User: The only tyrosine in my target, an archaeal LexA repressor DNA-binding domain-containing protein, sits on a helix at the site a nanobody is meant to cover. What makes a better binder there?

Target: MSRKLTEFQKKVYDFIKEHNEMIVSNVPKNMRGAIPSLKNAGLIETFRKPVTQWASKKKLFVKSINKKHP

Starting nanobody: QVQLVESGGGLVQAGGSLKVSCAASGRTFGINLMAWFRQAPGKEREFVSGIDRGGSTEYADSVKGRFTISRDNTKNTVSLQMDSLKPEDTAVYYCAAHRGGTTLLDEERFFDYWGQGTQVTVSS

Expert: Every structure and every shift in binding discussed here comes from computation, not measurement. Numbering runs sequentially along each chain, not by an antibody scheme.

That tyrosine, Y13, joins target L5, K10 and L43 around F110 in the binder's third variable loop, CDR3. The same loop also reaches the target's N-terminal segment. The starting design is the first baseline, and each mutant is compared with the best design so far.

User: What happens with L104->W and L105->F?

Expert: In CDR3, L104 makes a backbone hydrogen bond with target R3, and L105 rests against target L5 and L43. The mutant ranks higher and becomes the baseline. W104 lies against target S2 and K4 and pairs its backbone with both R3 and L5, while F105 stays on L5. Binder D52 gains a hydrogen bond to target S2, though D106 and D112 lose their salt bridges. A closer fit along the N-terminal segment probably helps, but neither substitution can be credited alone.

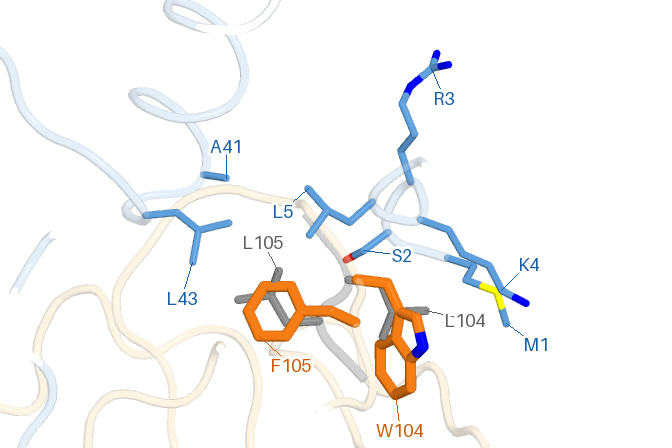
L104->W and L105->F near target S2, R3, K4 and L5, with old side chains gray, new ones orange and target residues blue. Here and below, any dashes link polar atoms that lie close in one sampled model; the text counts only contacts that most of the models share.

User: What about G101->T?

Expert: This CDR3 glycine bonds backbone to backbone with target N40. Predicted binding is weaker. Threonine still hydrogen-bonds to the N40 backbone, so the cost may lie in fitting a branched residue where the loop prefers glycine's flexibility.

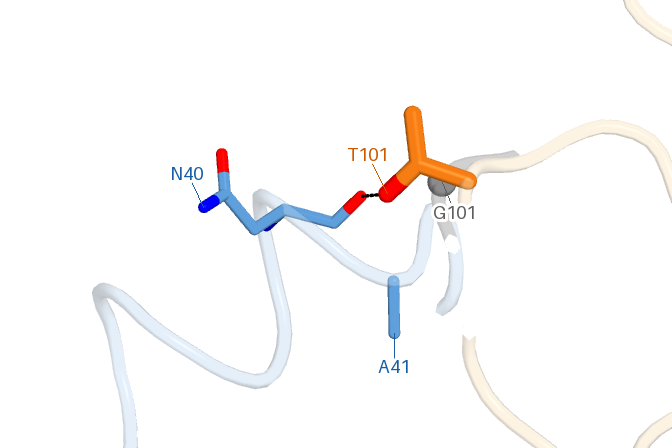
G101->T beside target N40 and A41.

User: And G30->S together with E107->D?

Expert: G30 in CDR1 has no lasting target contact, while E107 in CDR3 forms a salt bridge with target K10. The pair comes out far behind in the prediction, with no reliable placement on the target. The shorter aspartate may reach K10 poorly, but replacing the glycine could also contribute.

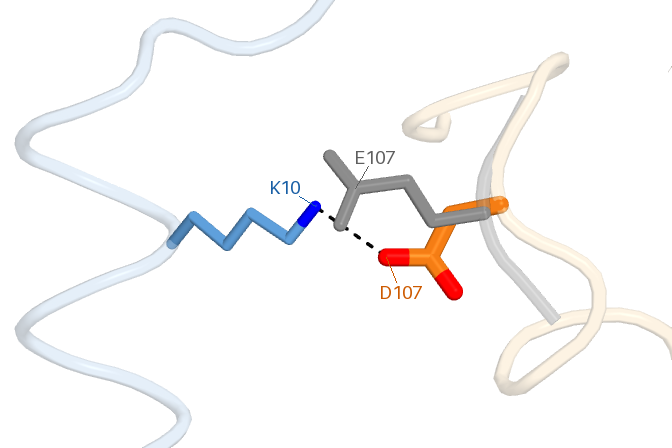
E107->D beside target K10.

User: How do G100->D and D112->E fare?

Expert: Both are in CDR3, where G100 grazes target N40, A41 and G42, and D112 grazes target K67. This mutant ranks far lower. D100 brushes only A41, and E112 has faint contact with target I65, N66 and K67. An acid replacing glycine might strain the loop, although the two effects cannot be separated.

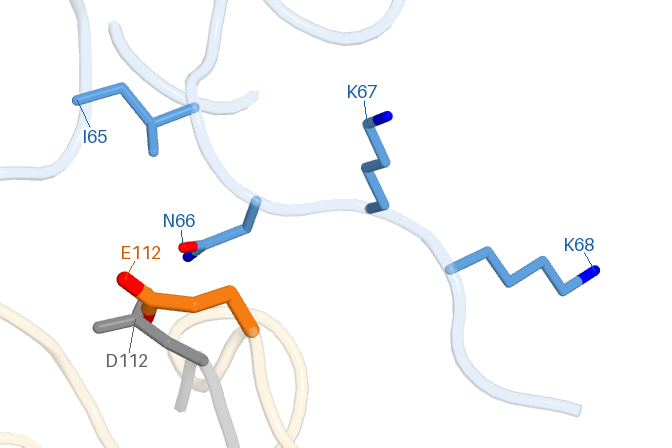
D112->E near target I65, N66, K67 and K68.

User: What do T57->S and F110->L do?

Expert: T57 in CDR2 makes no stable contact, whereas F110 nestles among target L5, K10, Y13 and L43. Predicted binding is much weaker, and the bound arrangement is uncertain. Losing the ring is the likelier cause given its contacts, but this mutant does not isolate it.

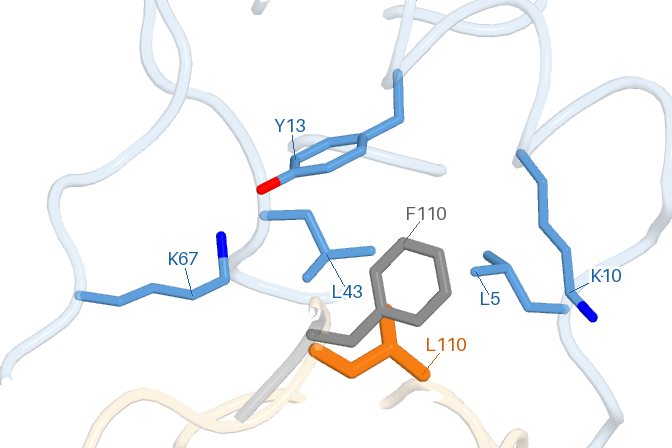
F110->L laid onto the baseline pose, among target L5, K10, Y13 and L43.

User: And F110->Y by itself?

Expert: This adds a hydroxyl to the ring sitting in that same patch. The mutant falls far behind in the prediction. Tyrosine touches the same target residues, so the contacts do not explain the drop. Possibly the hydroxyl is costly to bury in largely nonpolar surroundings.

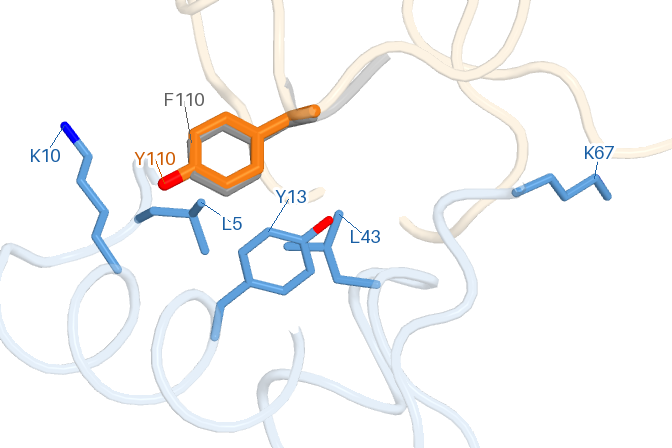
F110->Y among target L5, K10, Y13 and L43.

User: What about F110->V with D112->E?

Expert: Binder F110 occupies the patch by target Y13, and D112 only skims target K67. The combination ranks far lower and has no dependable pose. Valine is probably too small to replace the ring, though the glutamate may share the blame.

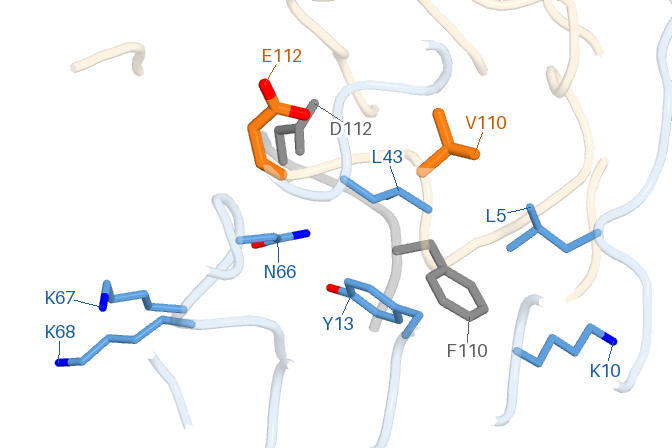
F110->V and D112->E with target L5, Y13, L43 and K67.

User: How does R109->Q fare?

Expert: R109 in CDR3 forms a salt bridge with D14 on the target helix. Predicted binding is far weaker with glutamine, and no convincing complex emerges. A shorter, neutral side chain cannot keep that charge pair, which likely explains the loss.

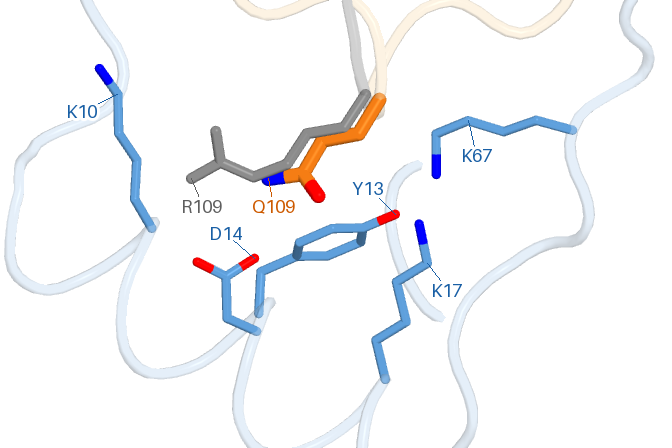
R109->Q laid onto the baseline pose, near target Y13, D14 and K17.

User: And R109->Y?

Expert: Tyrosine replaces the same partner of target D14. It too ranks far lower, without a trustworthy pose. Aromatic bulk apparently cannot stand in for arginine's charge and reach.

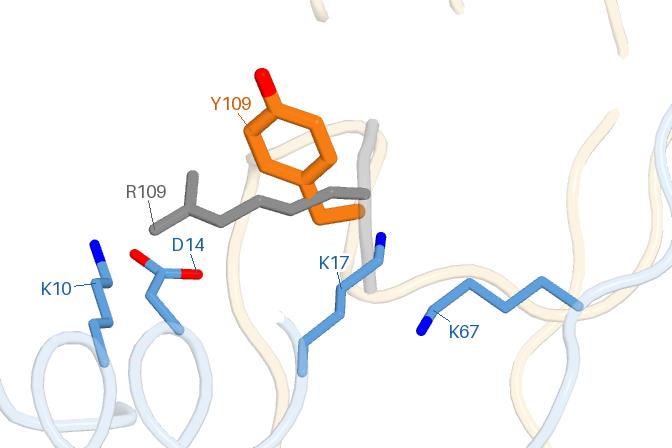
R109->Y laid onto the baseline pose, near target K10, D14 and K17.

User: What does F110->H do?

Expert: It changes the ring lying against target L5, K10, Y13 and L43. The mutant comes out far behind in the prediction and cannot be placed with confidence. Histidine is smaller and more polar. Taken with the tyrosine result, this suggests that the patch needs both phenylalanine's size and its nonpolar character.

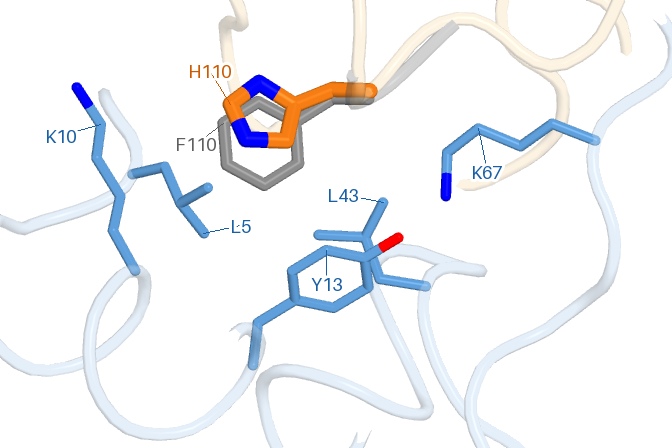
F110->H laid onto the baseline pose, among target L5, K10, Y13 and L43.

User: What about D52->E and F111->L?

Expert: D52 in CDR2 hydrogen-bonds to the backbone and side chain of target S2, and F111 in CDR3 brushes target K67 and H69. Predicted binding is much weaker. E52 keeps only the side-chain bond, and L111 grazes K67. Binder W104 also loses its backbone bond to target L5, and H98 its packing against target L43. Either substitution could be nudging CDR3 out of position.

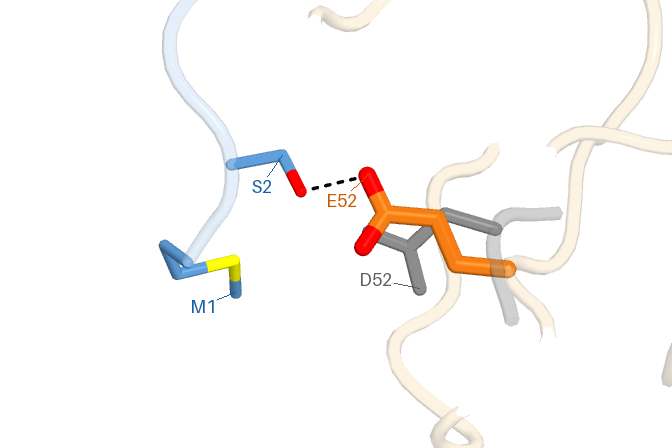
D52->E beside target M1 and S2.

User: How does Y113->R turn out?

Expert: Y113, at the end of CDR3, has no persistent contact with the target. The mutant ranks lower. Arginine makes none either, so contacts offer no explanation. The tyrosine may help support the loop.

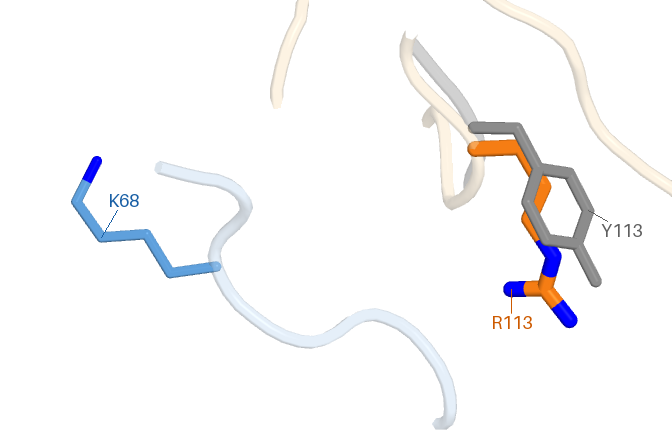
Y113->R with target K68.

User: And H98->T with D112->N?

Expert: H98 in CDR3 hydrogen-bonds to the backbone of target A41 and leans on G42 and L43, while D112 just reaches target K67. This pair lands far behind in the prediction, with its pose unresolved. Threonine may be too short to do the histidine's job, but the asparagine's share is unknown.

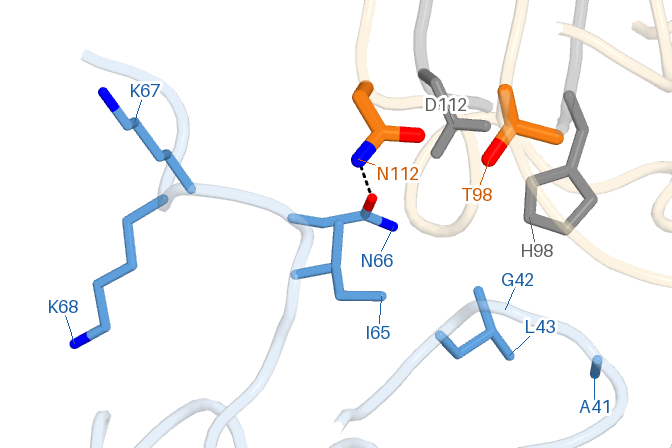
H98->T and D112->N near target A41, G42, L43 and K67.

User: What does D112->T do?

Expert: The aspartate has only that glancing contact with target K67. Predicted binding is stronger, and this mutant becomes the baseline. T112 hydrogen-bonds to target N66, while binder H98 trades its packing on target L43 for a bond to the G42 backbone. A short side chain with a hydroxyl seems well suited to the neutral amide of N66.

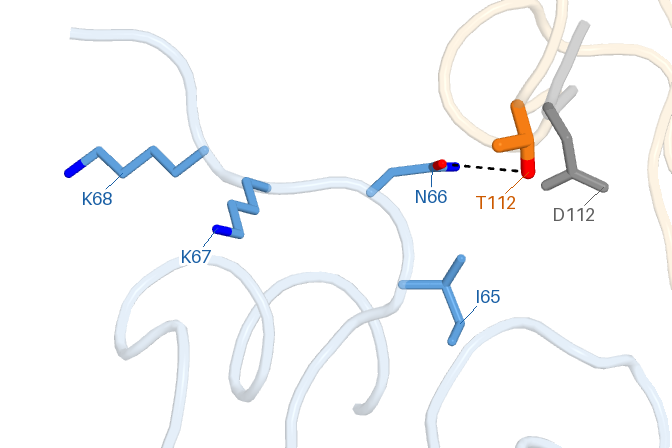
D112->T near target I65, N66, K67 and K68.

User: What about S56->N?

Expert: S56 in CDR2 lightly touches target M1. The mutant ranks about level, so the baseline keeps serine. Asparagine grazes target S2 instead, apparently exchanging one marginal contact for another.

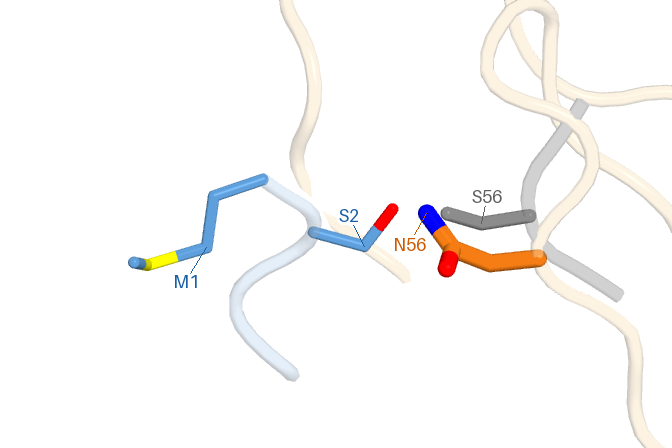
S56->N beside target M1 and S2.

User: And T102->P?

Expert: T102 in CDR3 hydrogen-bonds through its backbone to target S2. Proline comes out ahead in the prediction and joins the baseline. It sits against S2 and makes a backbone bond with target R3. Binder N32 and D52 gain hydrogen bonds to S2, while E58 loses its packing on target M1. Proline's rigidity may hold the loop in a shape that matches the N-terminal segment.

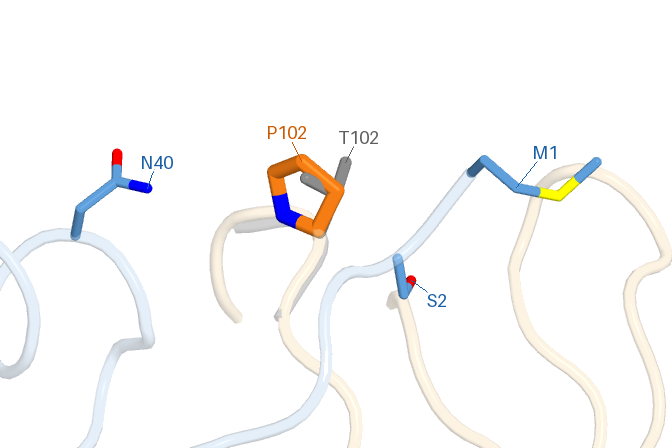
T102->P near target M1, S2 and N40.

User: What happens with T112->D on this baseline?

Expert: This restores aspartate where threonine bonds to target N66. It ranks lower, so threonine stays. D112 packs against target K67 and forms a salt bridge with it, but binder H98 loses its bond to target G42, and the R109 backbone loses its bonds to target Y13 and N66. That network appears to be worth more than the added charge pair.

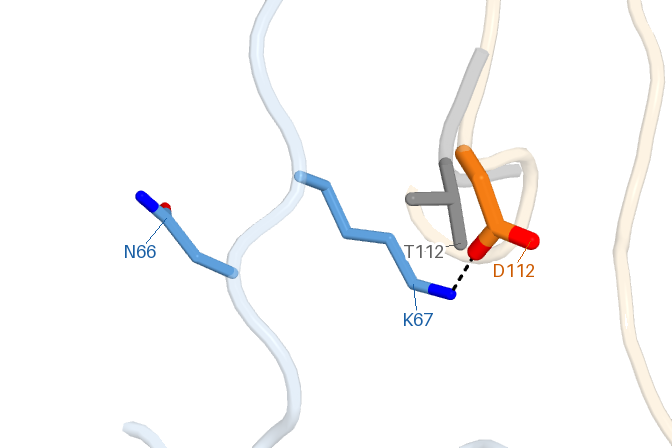
T112->D beside target N66 and K67.

User: How does R99->E fare?

Expert: R99 in CDR3 makes only slight contact with target A41 and G42. Predicted binding is weaker. Glutamate skims the same residues, leaving the result unexplained by contacts, though reversing the charge might disturb the binder's own loop.

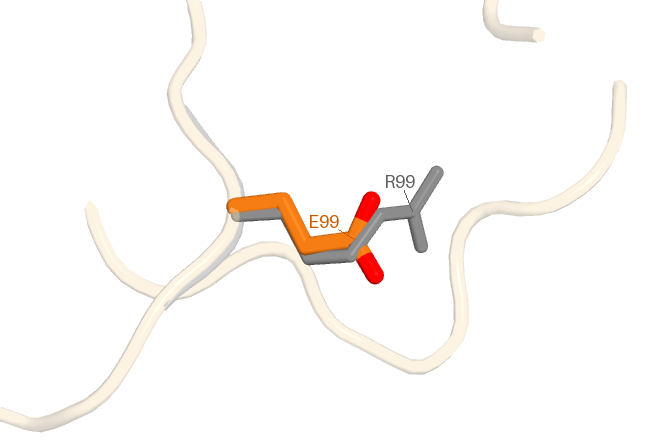
R99->E, with no target residue close enough to be drawn.

User: Which design is best overall?

Expert: The one carrying L104->W, L105->F, D112->T and T102->P, which ranks far higher than the start and has a confidently predicted interface.

Its sequence: QVQLVESGGGLVQAGGSLKVSCAASGRTFGINLMAWFRQAPGKEREFVSGIDRGGSTEYADSVKGRFTISRDNTKNTVSLQMDSLKPEDTAVYYCAAHRGGPTWFDEERFFTYWGQGTQVTVSS

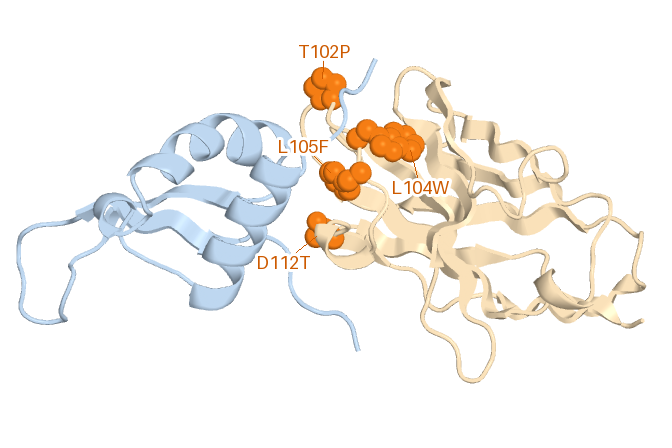
The whole final complex, with the target pale blue, the binder pale orange and side chains that differ from the start as orange spheres.

User: So what does this target want from a binder?

Expert: At the helix, the predictions favor phenylalanine at binder position 110, against target L5, K10, Y13 and L43, and arginine at 109, opposite target D14. Along the target's N-terminal segment they favor proline at 102 and the aromatic pair W104 and F105, with backbone pairing to target R3 and L5. They also prefer glycine at 101, by target N40, and threonine at 112, bonded to target N66.

Binder D52, H98 and E107 look worth keeping for their bonds to target S2, the A41 and G42 backbone, and K10 respectively, although each is replaced only alongside another substitution.

The predictions argue against a smaller or more polar residue at 110, a neutral one at 109, and an acid at 99 or 112, even where the acid at 112 gains a salt bridge. They also disfavor arginine at 113, so a position with no direct target contact is not necessarily free to change.